Engineer: The target is a DUF3168 domain-containing protein from Pectobacterium: MTETDIYPLISDLSGGNVYPYIIPLNAEGEPAISPPWVVFSFVSQPSADVLCGPAETTSSVQFDVYAKTIAQAREICAEVIAALSPLAPGNQMLTQGHDTESSLYRCTAELQFID

The starting binder is a nanobody: QVQLVESGGGLVQAGDSLRLSCAASGRTSNVIMMAWFRQAPGKEREFVAAILRSLGFPYYADSVRGRFTISKDNAKNTVNLRMNSLKSEDTAIYYCAAVTPESIRNYLRPSSYNYWGQGTQVTVSS

Backbone model:
């Protein structure tokens, strides 16, 4: 599983502000886009390899939603999870936080996918 | 162990176009982003453009947006920089760079990149 399996399912969420790994930055290294946005990244992709090849591959993908309110961050996070249902994700973990540097709220979903 | 080799540099006149290529070889399966940086004499190495290898998402410095186009050719394991409407300010050594770990936090910084080519000279005369 790669970014090409994930992006098409969620690309319209958050007003189209969905990026793998890193959002666009301005010359000062600060966000060049306005919240809300979604960033996703593959956290780990371990393979249970055997001598005859892989038996199965588990991908762990983290989705970070940033928004001006916690309610909006949670709403978009729920939309991300729902949009990914065709991939049958398991082992869902959700966390929330506030980033003091940006003054943005974050909702993070970590989902596991089995190929 | 990723090797990057730039090509396509040269001497051109202002207003001309030029195409740079960066060929990647070695253990490239973990490369998630490739980028172009440039360094003019007496200046620091500055970001030009980057592309995510899987999705082809391009990122551009403001100074080149609309004039330069970064693209990938995964079959040849190359990244290309098409430079249109060249100006004397574009004169520099152009470096290809690549990052393999998931630690890319700021694609603008040279320190975020694990691998570098040796550079190709682009000179734009008036």
């Amino acid at each position: 599983m790669t970014e090409t399996d994930i992006y098409p399912l969620i690309s319209d969420l958050s007003g189209g502000n969905v990026y793998p790994y890193i959002i666009p930055l301005n010359a000062e290294g600060e966000p060049a886009i306005s919240p809300p946005w979604v960033v996703f990244s593959f956290v780990s992709q371990p393979s249970a390899d055997v001598l005859c090849g892989p038996a199965e591959t588990t991908s762990s993908v983290q989705f970070d939603v940033y928004a001006k309110t916690i309610a909006q961050a949670r709403e978009i996070c729920a939309e991300v999870i729902a949009a990914l249902s065709p991939l049958a994700p398991g082992n869902q973990m959700l966390t929330q936080g506030h980033d003091t540097e940006s003054s943005l709220y974050r909702c993070t979903a970590e989902l596991q996918f089995i190929d | 162990q990723v090797q990057l080799v730039e090509s396509g540099g040269g001497l051109v006149q202002a207003g001309d176009s030029l195409r740079l290529s960066c060929a990647a070889s070695g253990r490239t399966s973990n490369v998630i982003m490739m980028a172009w940086f440039r360094q003019a004499p007496g200046k620091e190495r500055e970001f030009v453009a980057a592309i995510l290898r899987s999705l082809g998402f391009p990122y551009y410095a403001d100074s080149v947006r609309g004039r330069f186009t970064i693209s990938k050719d995964n079959a040849k394991n190359t990244v290309n920089l098409r430079m249109n409407s060249l100006k004397s300010e574009d004169t520099a050594i152009y470096y290809c760079a690549a990052v393999t770990p998931e630690s890319i936090r700021n694609y603008l910084r040279p320190s975020s990149y694990n691998y570098w080519g040796q550079g190709t000279q682009v000179t734009v005369s008036s």

How does it sit?

Analyst: Every structure and outcome here is a computed prediction, untested by experiment. Numbering runs sequentially along each chain, without an antibody scheme. The binder's CDR2 covers target Pro20 and the helix bearing Glu3, Thr4 and Tyr7, while CDR3 lies along the target loop from Tyr21 to Leu25.

Engineer: What does Tyr59→Val do in the binder's CDR2?

Analyst: Predicted binding is about the same, so the start remains the incumbent. Tyrosine hydrogen-bonds to the backbone of target Ile22 and touches Pro24. Valine keeps neither contact, suggesting both are dispensable.

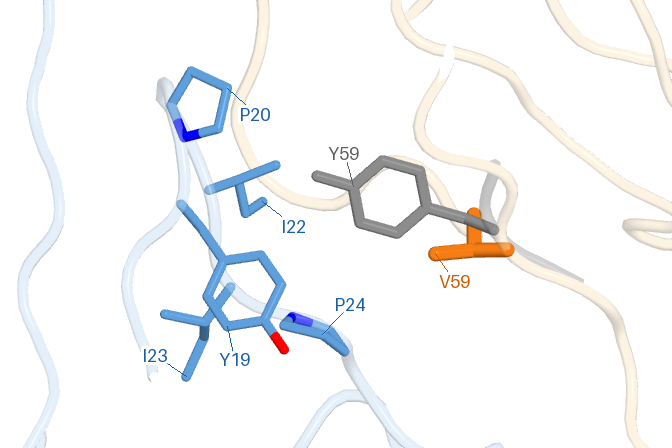
Tyr59→Val near target Ile22 and Pro24, with the old side chain gray, the new orange and target residues blue. These views use one predicted model apiece and draw its polar contacts as dashes; only those that persist from model to model count as bonds in the text.

Engineer: And Tyr107→Val, in CDR3?

Analyst: That is expected to reduce affinity greatly. Tyr107 lies against target Ile22, Pro24 and Leu25 and hydrogen-bonds to the Leu25 backbone. The variant has no reliable placement, perhaps because valine cannot span that loop.

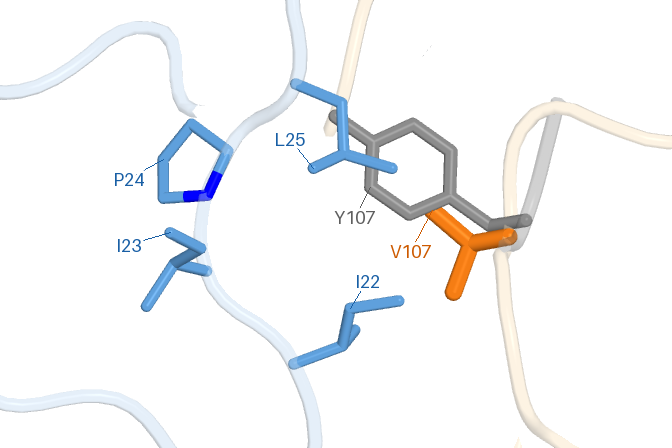
Tyr107→Val laid onto the incumbent's pose, beside target Ile22, Pro24 and Leu25.

Engineer: What about Ser103→Asn?

Analyst: Expected affinity is essentially unchanged, and serine stays. Neither polar side chain at this CDR3 position makes lasting contact with the target.

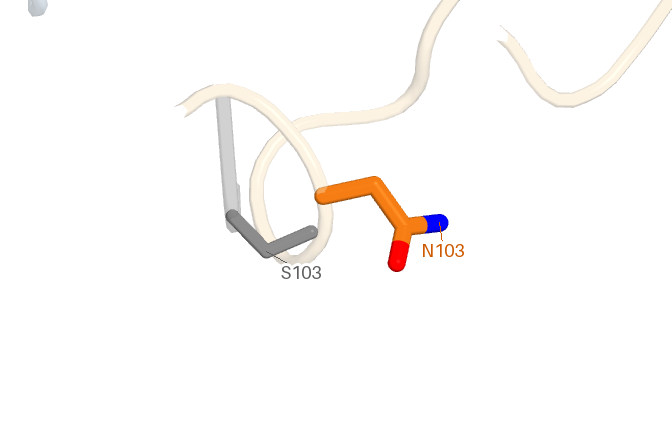
Ser103→Asn, with no target residue close enough to draw.

Engineer: How does Leu55→Pro/Ile104→Gln fare?

Analyst: It is predicted to bind far worse. Leu55 nestles among target Glu3, Thr4, Tyr7 and Pro20, and Ile104 touches target Tyr21. Proline may distort CDR2 and glutamine makes a hydrophobic contact polar, but the variant's position is uncertain and this round cannot separate the changes.

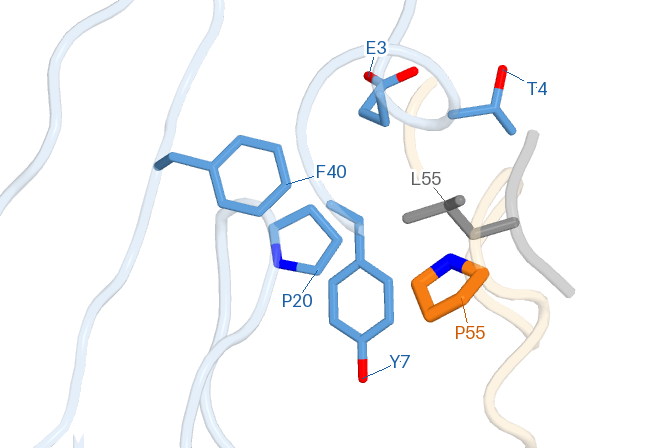
Leu55→Pro near target Glu3, Thr4, Tyr7 and Pro20.

Engineer: And Phe57→Asp/Ile104→Gly?

Analyst: Predicted binding is much weaker, with no trustworthy arrangement of the complex. A charge replaces the CDR2 ring resting on target Tyr7 and Pro20, while glycine removes the side chain meeting target Tyr21. Either loss could matter.

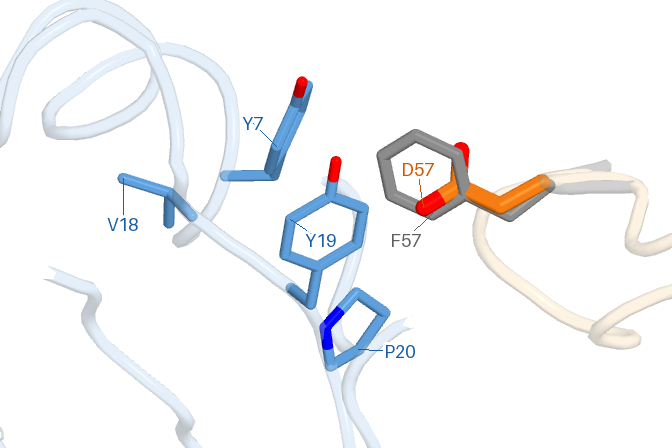
Phe57→Asp laid onto the incumbent's pose, by target Tyr7 and Pro20.

Engineer: What happens with Asn106→Glu in CDR3?

Analyst: It is expected to reduce affinity. Asparagine touches target Leu25. A longer, charged side chain may suit that hydrophobic neighbour poorly, though the variant cannot be placed reliably.

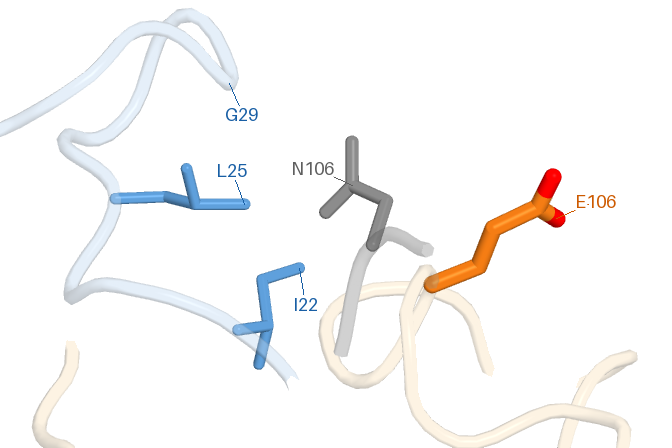
Asn106→Glu near target Ile22, Leu25 and Gly29.

Engineer: And Asn106→Phe?

Analyst: That is predicted to bind far worse, again without a dependable pose. Both a charged and a hydrophobic replacement lose beside target Leu25, so their greater size may be the problem.

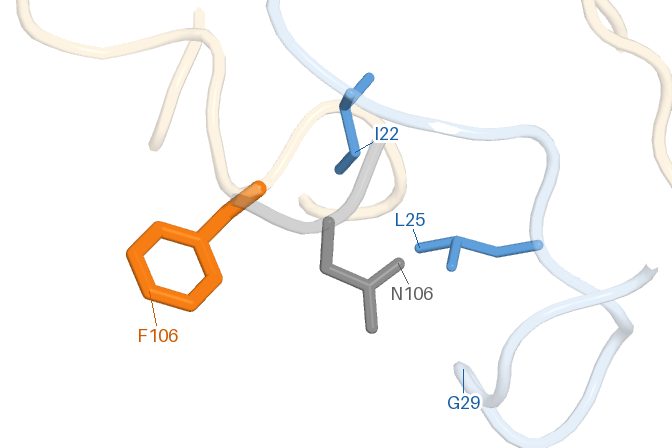
Asn106→Phe near target Ile22, Leu25 and Gly29.

Engineer: What comes of Phe57→Leu/Tyr59→Trp?

Analyst: Predicted binding is weaker. Leu57 keeps target Pro20 but loses Tyr7, and Trp59 keeps target Pro24 but loses the hydrogen bond to Ile22. Since valine at 59 is tolerated, the missing Phe57 ring is a plausible cause, although tryptophan's bulk could contribute.

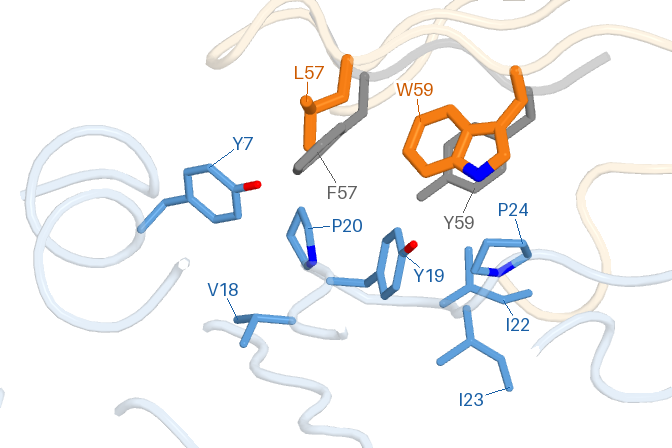
Phe57→Leu/Tyr59→Trp with target Tyr7, Pro20, Ile22 and Pro24.

Engineer: How about Leu108→Phe in CDR3?

Analyst: The change is expected to reduce affinity sharply. Leu108 meets target Leu25, and with phenylalanine the binding mode becomes unclear. A broad, rigid ring may not fit where a branched chain does.

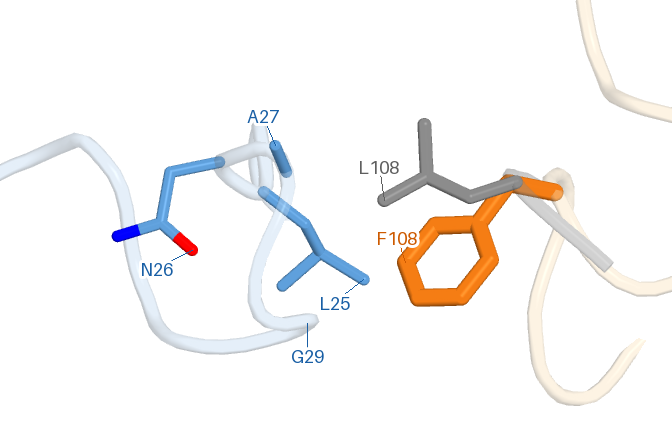
Leu108→Phe beside target Leu25, Asn26 and Ala27.

Engineer: And Leu52→Lys in CDR2?

Analyst: Predicted binding is far weaker. Leu52 rests on target Pro20, so lysine would probably bury a charge against a nonpolar ring. No convincing pose emerges to confirm that.

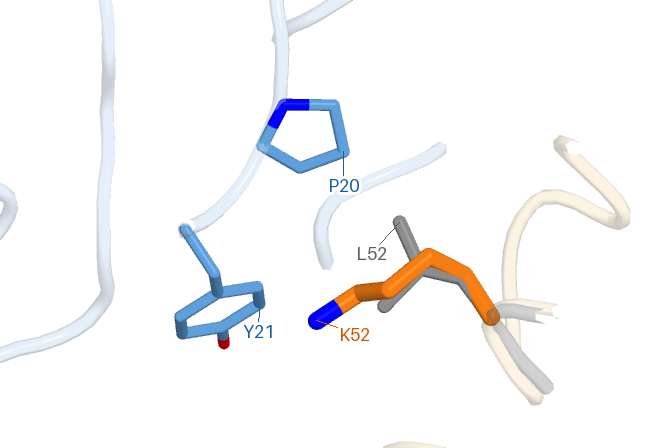
Leu52→Lys laid onto the incumbent's pose, by target Pro20 and Tyr21.

Engineer: What does Phe57→Asp/Leu108→Tyr give?

Analyst: A design predicted to bind much worse, with its placement unresolved. The original residues cover target Tyr7, Pro20 and Leu25. Tyrosine may share phenylalanine's difficulty at 108, but the aspartate could also be responsible.

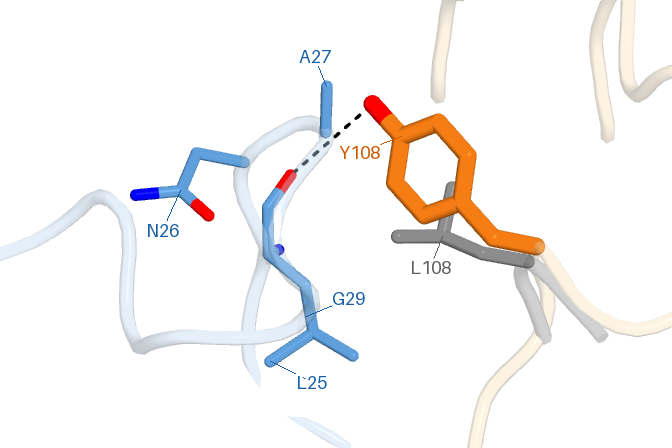
Leu108→Tyr beside target Leu25, Asn26 and Ala27.

Engineer: And Ser54→Arg in CDR2?

Analyst: Predicted binding holds about level, so the start is still the incumbent. Serine hydrogen-bonds to target Glu3, whereas arginine forms a salt bridge with it and touches target Thr2. The cost of ordering a long side chain may offset any gain.

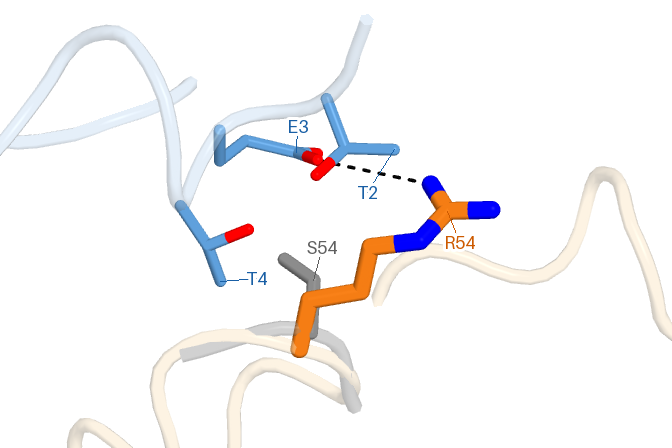
Ser54→Arg with target Thr2, Glu3 and Thr4.

Engineer: How does Pro58→Thr/Ile104→Leu fare?

Analyst: The pair is expected to enhance affinity, and both changes enter the incumbent. Ile104 touches target Tyr21, while Leu104 lies against target Ile22, perhaps a better fit for its branching. Neither residue at 58 steadily contacts the target, but replacing proline could relax CDR2, so neither change alone gets the credit.

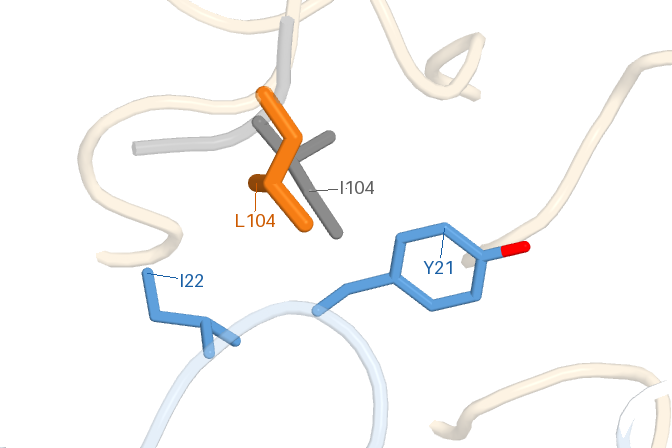
Ile104→Leu beside target Tyr21 and Ile22.

Engineer: What does Tyr59→Val do on this background?

Analyst: Expected affinity again stays about the same, and tyrosine is retained. In this incumbent it touches only target Pro24, a contact valine gives up at little apparent cost.

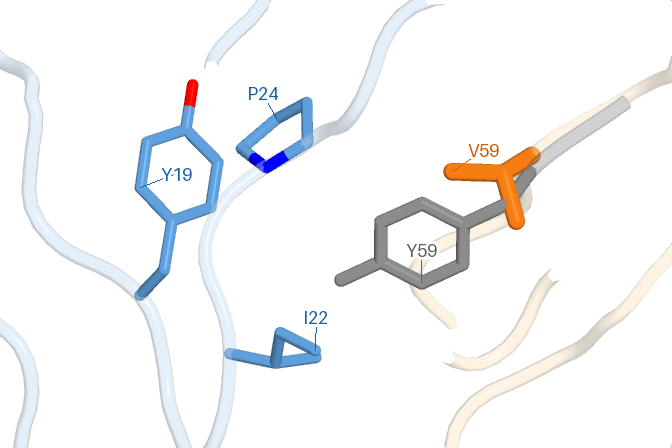
Tyr59→Val near target Tyr19, Ile22 and Pro24.

Engineer: And Leu52→Ile?

Analyst: Predicted binding is stronger, making this the incumbent. Both isomers rest on target Pro20, and binder Tyr59 gains contact with target Ile22. Branching nearer the backbone may settle CDR2 differently, though the contacts do not clearly explain the gain.

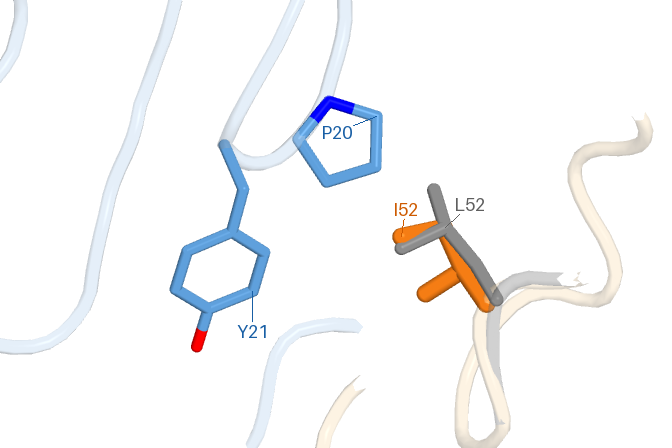
Leu52→Ile beside target Pro20 and Tyr21.

Engineer: Which design is best overall?

Analyst: The one carrying Leu52→Ile/Pro58→Thr/Ile104→Leu: QVQLVESGGGLVQAGDSLRLSCAASGRTSNVIMMAWFRQAPGKEREFVAAIIRSLGFTYYADSVRGRFTISKDNAKNTVNLRMNSLKSEDTAIYYCAAVTPESLRNYLRPSSYNYWGQGTQVTVSS

It is predicted to bind far better than the start, with a confidently modelled interface. Binder Ile32 in CDR1 now meets target Tyr21, binder Phe57 also reaches target Tyr19, and binder Asn106 no longer makes steady contact.

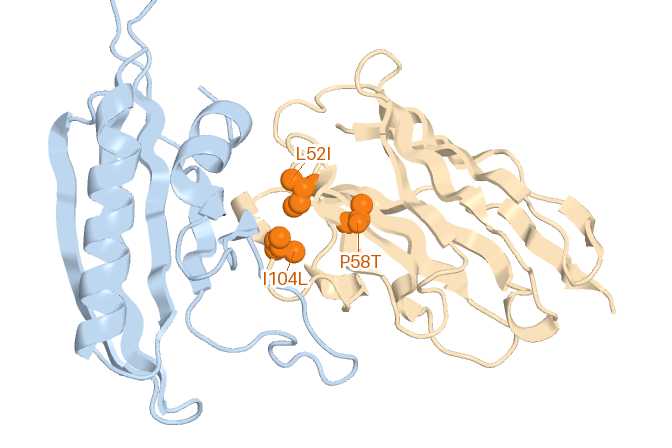
The whole final complex, target pale blue and binder pale orange, with side chains that differ from the start as orange spheres.

Engineer: What does this target want from a binder?

Analyst: The predictions favor closely fitted hydrophobic side chains on two patches. Around target Pro20 and the neighbouring helix, that means binder Ile52, Leu55 and aromatic Phe57, although the evidence for the latter two comes from paired changes. Along target Ile22 to Leu25, it means binder Tyr107 with its hydrogen bond to the backbone, Leu108, and Leu104, which is favored together with Thr58.

Binder positions 54, 59 and 103 tolerate the replacements tried. The predictions argue against burying charge near target Pro20, shrinking binder Tyr107, enlarging Asn106 or putting an aromatic ring at 108.